The target was a bacterial YdhG-like domain-containing protein.

Target sequence: MANNKTVATSDSIQDFIAQIPDEQKRKDSDRLIQIMEEITGEPAVLWGPSIIGFGSYHYKYASGHEGNAPLAGFSPRKSAISLYLYICENDIDLDLKKLGKFKMSKACIYVKKLSDIHEDILIKIIKDCIVAVKIKYG

Starting minibinder: PDEFPLSFEVILRLDQAGIDSDELIEQIEEIKETPDSIVFKLKTDSGTIIIVTLHANGDFELFVFKVKQ

Predicted structure:
């Protein structure tokens, strides 16, 4: 299967958002785009069928595995909104305690809706994650 | 953690395959690494197990073991 980069303009992002059936997820997605564009200075880009990413960095492991990842990203899923951030546990633990209602794995933070979390804390977390990425990979 | 960029690659591949639309990934564990591949085991909130192999040449393989009712 070809892994095509399918997004050339902001119009494809708006079309993707418009097709989300749930109004709350559409509104939260619009807000997340605004937040992440302001923080990264990069436009929203689809990184696959449903992942919206902002900016990019190249990673390369000592094993030789390498690729690209967004500086910040999210995906409006049916049961939650997934936030894709480079989490450095030691740098972020106190802010996570203040964030609000969420679930977390090594890959992402899950929120049901943005109103479950504090946006000022989210913004700080995103900024700190980007700084950590730039220190490690930049 | 150091695993995030590869964890994101795994999530991107699952998204492209249409696998994780309704489930939350609760655990991601690297279970094997060789010069040519890395194998991840993922567990969802419903108990589904997903095994992903990322090959150095860019190929990937996945196996999904869904929990039955």
């Amino acid at each position: 299967m070809a892994n095509n980069k399918t997004v050339a303009t902001s119009d494809s992002i708006q079309d993707f958002i418009a097709q989300i059936p749930d109004e709350q997820k559409r509104k939260d997605s619009d807000r997340l785009i605004q937040i992440m564009e302001e923080i990264t200075g990069e436009p929203a880009v689809l990184w696959g069928p449903s992942i919206i990413g902002f900016g990019s960095y190249h990673y390369k492991y000592a094993s030789g595995h390498e690729g690209n990842a967004p500086l910040a990203g999210f995906s409006p899923r049916k049961s939650a909104i997934s936030l894709y951030l480079y989490i450095c546990e030691n740098d972020i633990d106190l802010d996570l305690k203040k964030l609000g209602k969420f679930k977390m794995s090594k890959a992402c933070i899950y929120v049901k809706k943005l109103s479950d979390i504090h946006e000022d804390i989210l913004i700080k977390i995103i900024k700190d994650c980007i700084v950590a990425v730039k220190i490690k990979y930049g | 953690p150091d695993e995030f960029p590869l964890s994101f690659e795994v999530i991107l591949r699952l998204d492209q395959a249409g696998i994780d639309s309704d489930e939350l990934i609760e655990q991601i564990e690297e279970i094997k690494e060789t010069p040519d591949s890395i194998v991840f085991k993922l567990k969802t909130d419903s108990g589904t197990i997903i095994i992903v192999t990322l090959h150095a040449n860019g190929d990937f393989e996945l196996f999904v073991f869904k929990v039955k009712q």

Every structure and every change in binding described here was computed, and none was measured.

The first step made the binder mutations E9->L/D22->T/I38->V. On the first helix, E9 had grazed target Y59, while loop residue D22 lay against target K78 and strand residue I38 against target H65. The variant came out behind in the prediction, so the starting design remained the current lead. The pose shifted, with L9 meeting target H65, V38 meeting target S63, and T22 making only faint contacts. Removing two acidic groups may have cost polar complementarity, but no single mutation could be blamed.

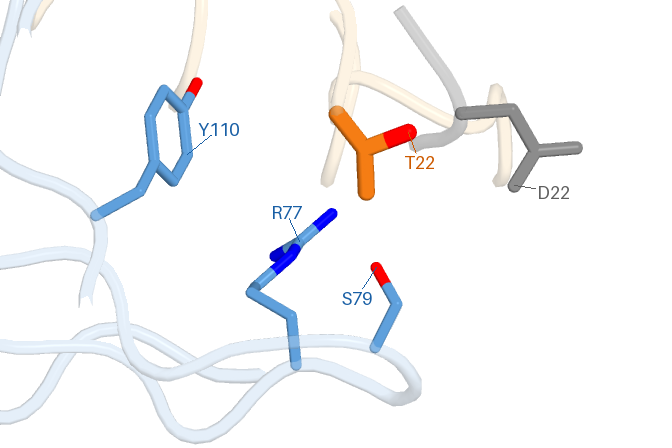
D22->T is shown with the old binder laid onto the new pose, the old side chain gray, the new one orange, and target R77, S79 and Y110 blue. These views use one predicted model apiece and draw its polar contacts as dashes; the text goes by what most predictions agree on, which may be fewer bonds.

Step two tried P5->F/I11->W/Q16->L, all on the first helix. P5 had nestled among target Y57, Y59, Y61, Y86 and Y137, I11 had touched target Y84, and Q16 had brushed target P49. The modelled interaction got weaker. W11 kept its partner and L16 settled against target P49, but F5 retained only a glancing contact with target Y61. The phenyl ring probably fitted poorly among the tyrosines, although the other mutations could have contributed.

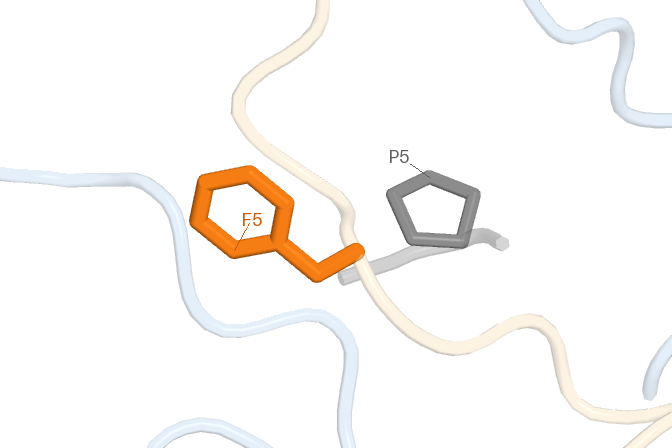
P5->F is shown with the old binder laid onto the new pose and no target residue close enough to draw.

Next came P1->R/A56->N, in two loops. P1 had no stable partner, and A56 only skimmed target H65. The pair was predicted to be advantageous and became the current lead. R1 lay against target Y61, while N56 touched target H65 and hydrogen-bonded to the backbone of target S63. Binder E9 also gained a hydrogen bond to that histidine. Either longer side chain may have helped by reaching surface its predecessor had left unused.

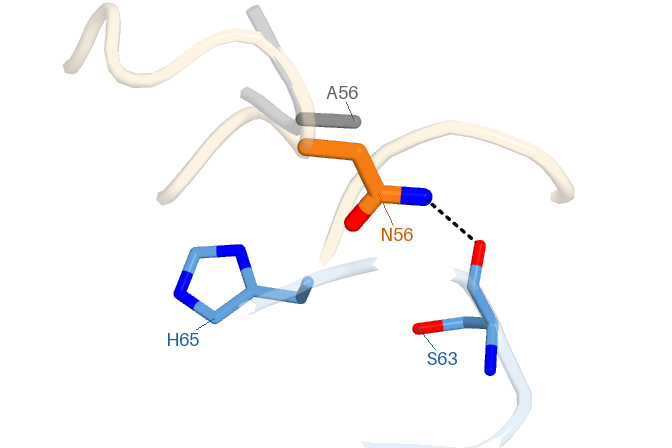
A56->N is shown with target S63 and H65.

Step four, P35->D, changed a loop residue with no lasting target contact. The prediction stayed about level, and the mutation was not kept. The aspartate found no partner either, which probably explained the indifference.

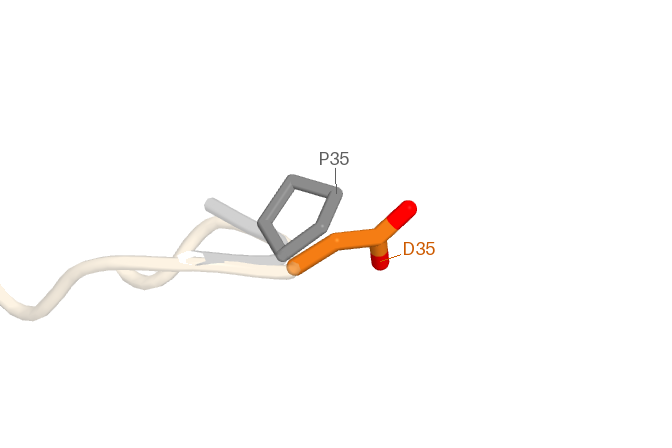
P35->D is shown with no target residue in drawing range.

Step five made F4->L/Q16->N on the first helix. F4 had rested on target L85, Y86 and A107, and Q16 had grazed target P49. The mutations were predicted to be tolerated, and the current lead stood. L4 held only target Y86, and N16 stayed at the fringe. The full aromatic ring at position 4 appeared dispensable.

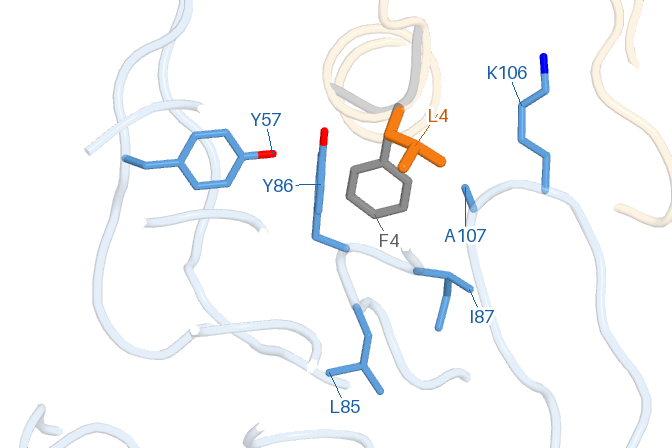
F4->L is shown with target Y57, L85, Y86, I87, K106 and A107.

In step six, I11->A shortened a helix residue that touched target Y84 and A107. The modelled interaction hardly changed, and isoleucine was retained. Alanine still reached target Y84, and binder F8 picked up target W47, so small adjustments nearby may have offset the lost bulk.

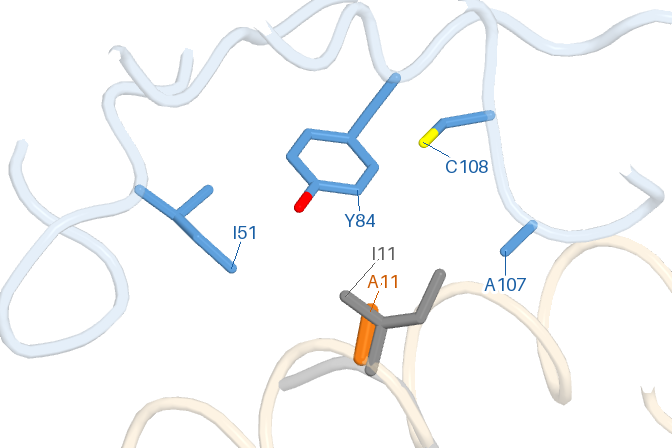
I11->A is shown with target I51, Y84, A107 and C108.

Step seven combined R1->F/P5->F/N57->T. R1 had leaned on target Y61 and P5 on target Y59 and Y137, while loop residue N57 had no regular partner. This design came out far behind in the prediction. Neither F1 nor T57 engaged the target. F5 now met target Y86 and K106 and made a backbone hydrogen bond to target Y61, while binder D2 lost its own bond to that tyrosine. A disturbed fit at the binder's N-terminus was the likely cause.

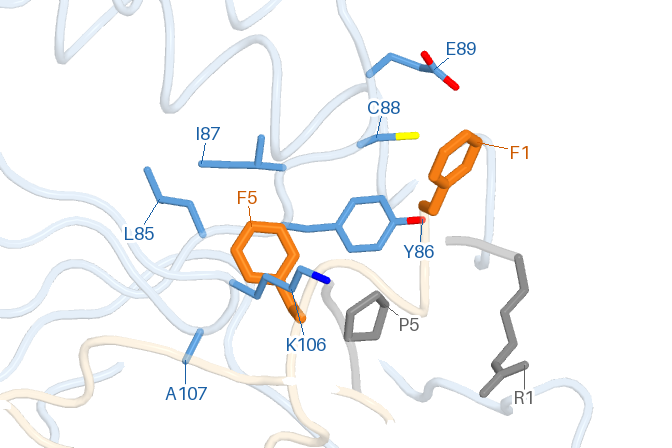
R1->F/P5->F is shown with the old binder laid onto the new pose, beside target L85 through E89, K106 and A107.

Step eight was I38->F, on the second strand, where the current lead's isoleucine had no persistent target contact. The modelled interaction got stronger, and the mutation was carried forward. F38 reached target Y61 and H65. As the only change, it earned the credit, presumably because its longer, flat side chain bridged a gap to those rings.

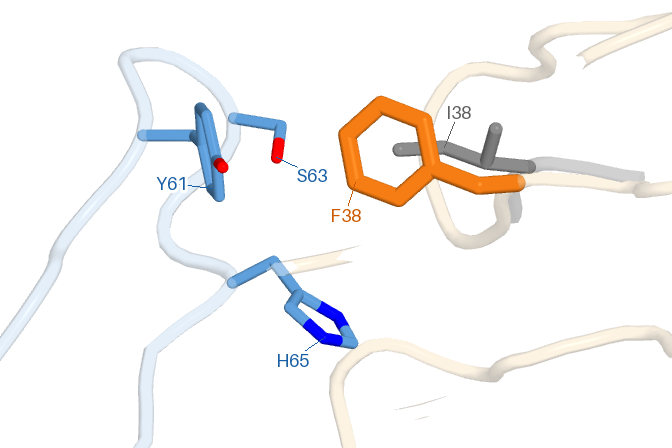
I38->F is shown with target Y61, S63 and H65.

Step nine paired D15->S/P35->D. On the first helix, D15 had fitted against target P49, S50 and I51, hydrogen-bonded to the side chain and backbone of that serine, and formed a salt bridge with target R77. P35 had brushed target S63. The pair was predicted to be damaging. S15 kept the side-chain hydrogen bond but lost the backbone bond and the salt bridge, and D35 had no steady partner. Since P35->D alone had been neutral earlier, losing the carboxylate at position 15 was the likelier cause.

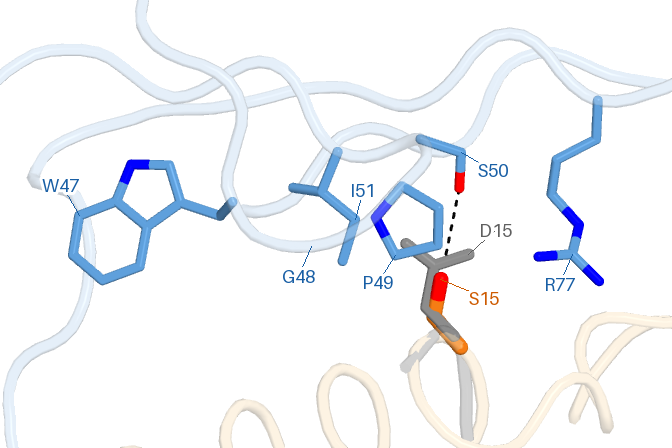
D15->S is shown with target W47, G48, P49, S50, I51 and R77.

Step ten introduced L24->M/H55->Y. Loop residue L24 had rested on target Y110, and H55, on the third strand, had skimmed target H65. The variant drew level in the prediction and was set aside. M24 kept target Y110 and added target K103, while Y55 remained peripheral. One flexible hydrophobic side chain seemed to serve about as well as the other at position 24.

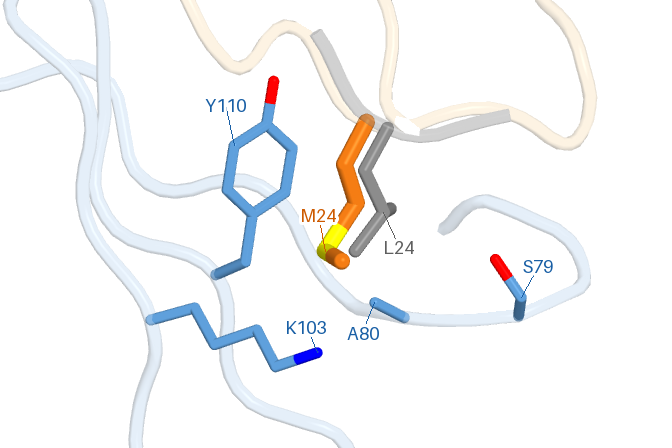
L24->M is shown with target S79, A80, K103 and Y110.

Step eleven made P5->F alone, replacing the proline seated against target Y57, Y59 and Y137. The modelled interaction got much weaker. F5 touched target Y57, Y61, Y86, V133 and Y137, but binder R1 lost target Y61, and binder D2 lost its hydrogen bonds to target Y61 and Y86. The large ring apparently made its contacts at its neighbours' expense. Proline, compact and well suited to the start of a helix, probably let the whole segment sit properly.

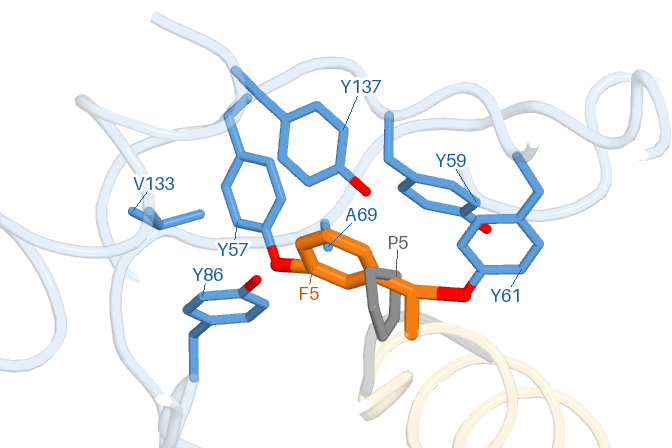
P5->F is shown with target Y57, Y59, Y61, A69, Y86, V133 and Y137.

Step twelve, L24->I/I25->F, altered adjacent loop residues that both engaged target Y110, L24 by contact and I25 through a backbone hydrogen bond. The result fell behind the current lead in the prediction. Both interactions survived, and the F25 backbone also bonded to target S105, so the contacts did not explain the decline.

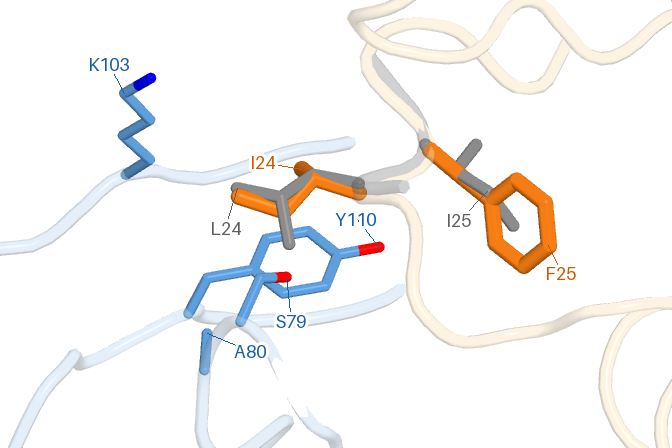
L24->I/I25->F is shown with target S79, A80, K103 and Y110.

Step thirteen brought L6->V/I28->R. Helix residue L6 had touched target Y61, and I28, on the first strand, had touched target K106. These mutations were predicted to be damaging. V6 kept its partner, but R28 placed a positive charge beside the target lysine, and binder D15 lost its bond to the backbone of target S50. Repulsion was a plausible cause, as was valine's poorer fit to a helix, and the step did not separate them.

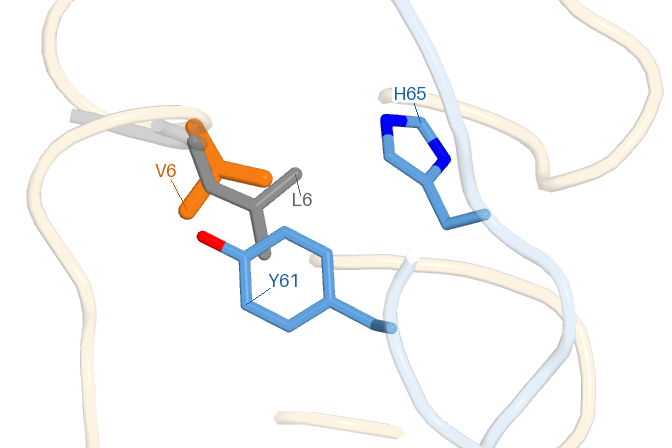
L6->V is shown with target Y61 and H65.

Step fourteen made E3->L/S7->Y/N57->S. On the first helix, E3 had formed a salt bridge with target K106 and S7 had touched target A107, while N57 had no stable contact. The design came out ahead in the prediction and became the current lead. L3 gave up the salt bridge and only grazed target Y61, and S57 stayed free. Y7 covered target K106 and A107, while binder F8 and I11 gained target W47 and A107, respectively. A ring lying along the lysine's hydrocarbon stem may have outweighed the lost charge pair, though none of these mutations was tested alone.

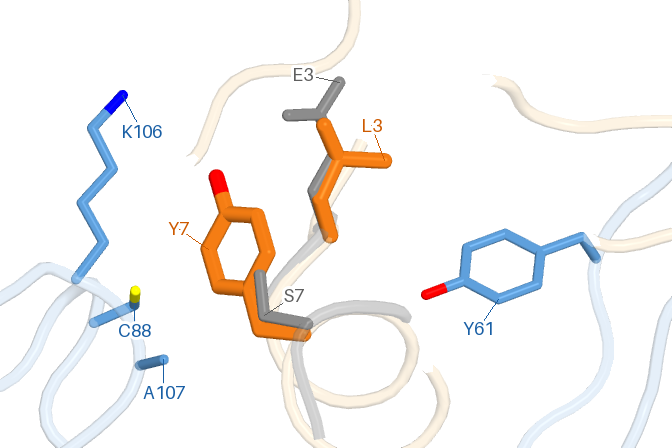
E3->L/S7->Y is shown with target Y61, C88, K106 and A107.

Step fifteen tried D20->L/H55->Y. Loop residue D20 had no regular partner, and H55 lay just within reach of target H65. The modelled interaction was essentially unchanged, and neither mutation was kept. Y55 stayed marginal, and L20 hydrogen-bonded to target R77 through its backbone, which suggested that the new side chains themselves added little.

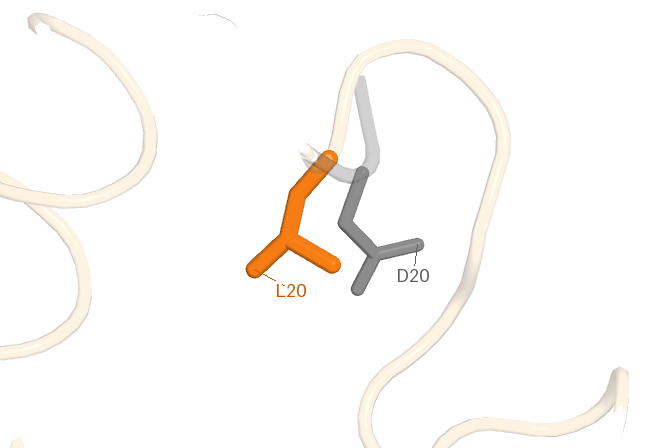
D20->L is shown with no target residue near enough to draw.

Step sixteen was Y7->R/S21->A. Y7 had covered target K106 and A107, and loop residue S21 had brushed target R77. The pair was predicted to be tolerated, without displacing the current lead. R7 lay along target K106 and hydrogen-bonded to its backbone, while A21 made only light contacts. A long side chain seemed able to stand in for the ring here, even a positively charged one.

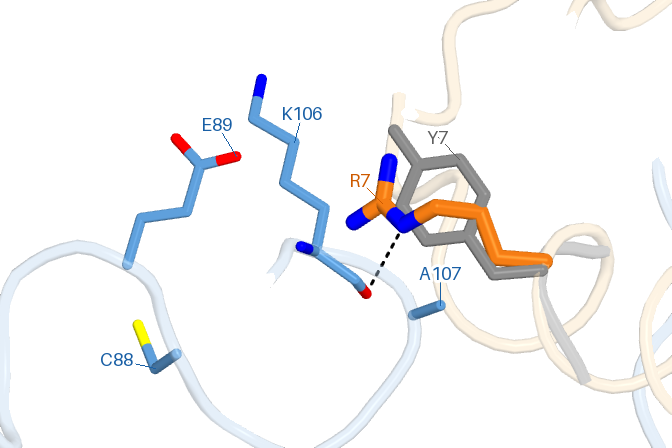
Y7->R is shown with target C88, E89, K106 and A107.

Step seventeen joined P5->Y/Y7->Q. P5 had sat against target Y57, Y59 and Y137, and Y7 against target K106 and A107. The prediction put this variant far behind. Y5 kept the proline's partners and added target Y61, and Q7 hydrogen-bonded to the backbone of target A107, but binder F4, F8 and D15 each lost a contact. Given the result of P5->F alone, a bulky ring at position 5 was the main suspect, although Q7 may have shared the blame.

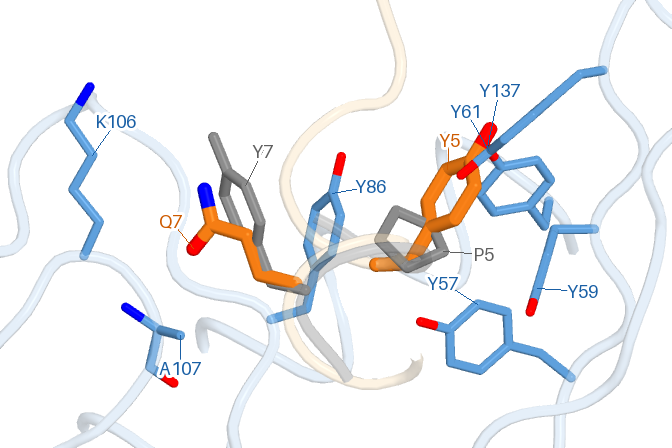
P5->Y/Y7->Q is shown with target Y57, Y59, Y61, Y86, K106, A107 and Y137.

Step eighteen made F4->Q/D36->R. F4 had spread across target L85 through C88 and A107, while loop residue D36 had no lasting contact. Predicted binding held about steady, and the current lead stayed. R36 remained unengaged, whereas Q4 touched target Y86 and I87 and hydrogen-bonded to the backbones of target I87 and K106. Those polar bonds may have compensated for the lost aromatic surface.

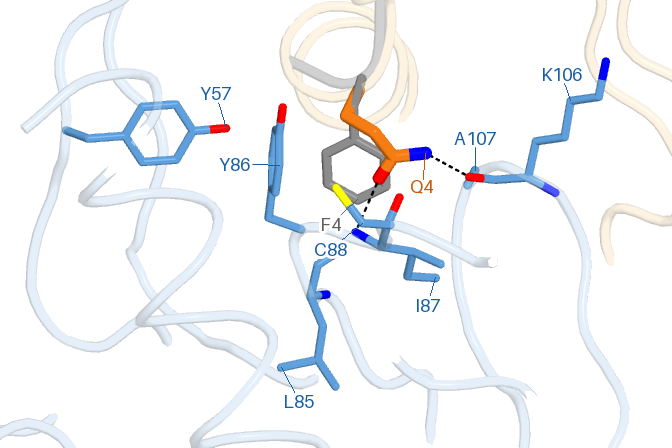
F4->Q is shown with target Y57, L85, Y86, I87, C88, K106 and A107.

Step nineteen combined the loop mutations D20->L/P35->D. D20 had no stable partner, and P35 had grazed target S63. The variant came out neither ahead nor behind in the prediction and was not adopted. L20 touched target R77 and made a backbone hydrogen bond to it, while D35 stayed peripheral. Binder D15 fitted less closely against target S50 and I51, perhaps cancelling any gain.

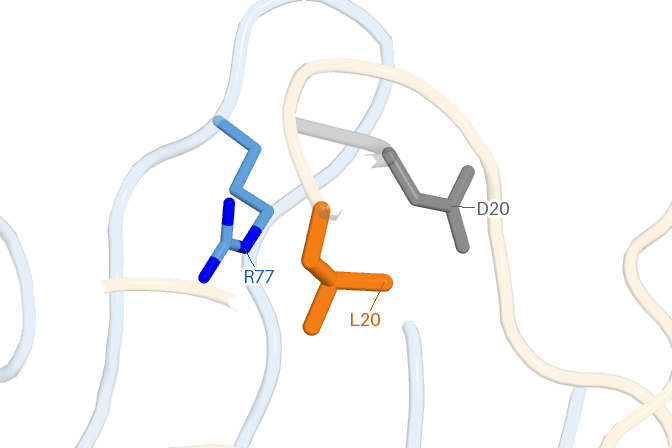
D20->L is shown with target R77.

The best design overall was therefore the one from step fourteen, carrying P1->R/E3->L/S7->Y/I38->F/A56->N/N57->S. It came out far ahead of the starting binder in the prediction, and its interface was modelled with confidence.

Final sequence: RDLFPLYFEVILRLDQAGIDSDELIEQIEEIKETPDSFVFKLKTDSGTIIIVTLHNSGDFELFVFKVKQ

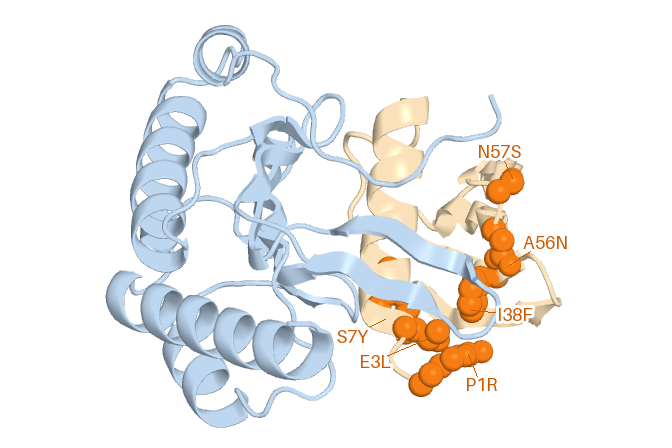
The whole final complex is shown with the target pale blue, the binder pale orange, and side chains that differ from the start as orange spheres.

The predictions favored a binder whose first helix carried most of the interface. That meant a compact proline at position 5 against target Y57, Y59 and Y137, and an aspartate at 15 to engage target S50 and R77. Between them, binder F8 and L12, never varied, supplied hydrophobic contact around target W47. A long side chain at 7, tyrosine or arginine, suited the surface by target K106. Beyond the helix, the clearest predicted gain was phenylalanine at 38 against target Y61 and H65, while arginine at 1 and asparagine at 56 were favored as a pair. Binder positions 4, 11, 20, 35 and 55 accepted substitutions with little predicted effect.

The predictions argued most strongly against an aromatic ring at binder position 5, even when it touched more of the target. Less firmly, because the mutations came in groups, they argued against removing the carboxylate at 15, placing a positive charge at 28 beside target K106, and replacing binder L24 and I25 together with isoleucine and phenylalanine.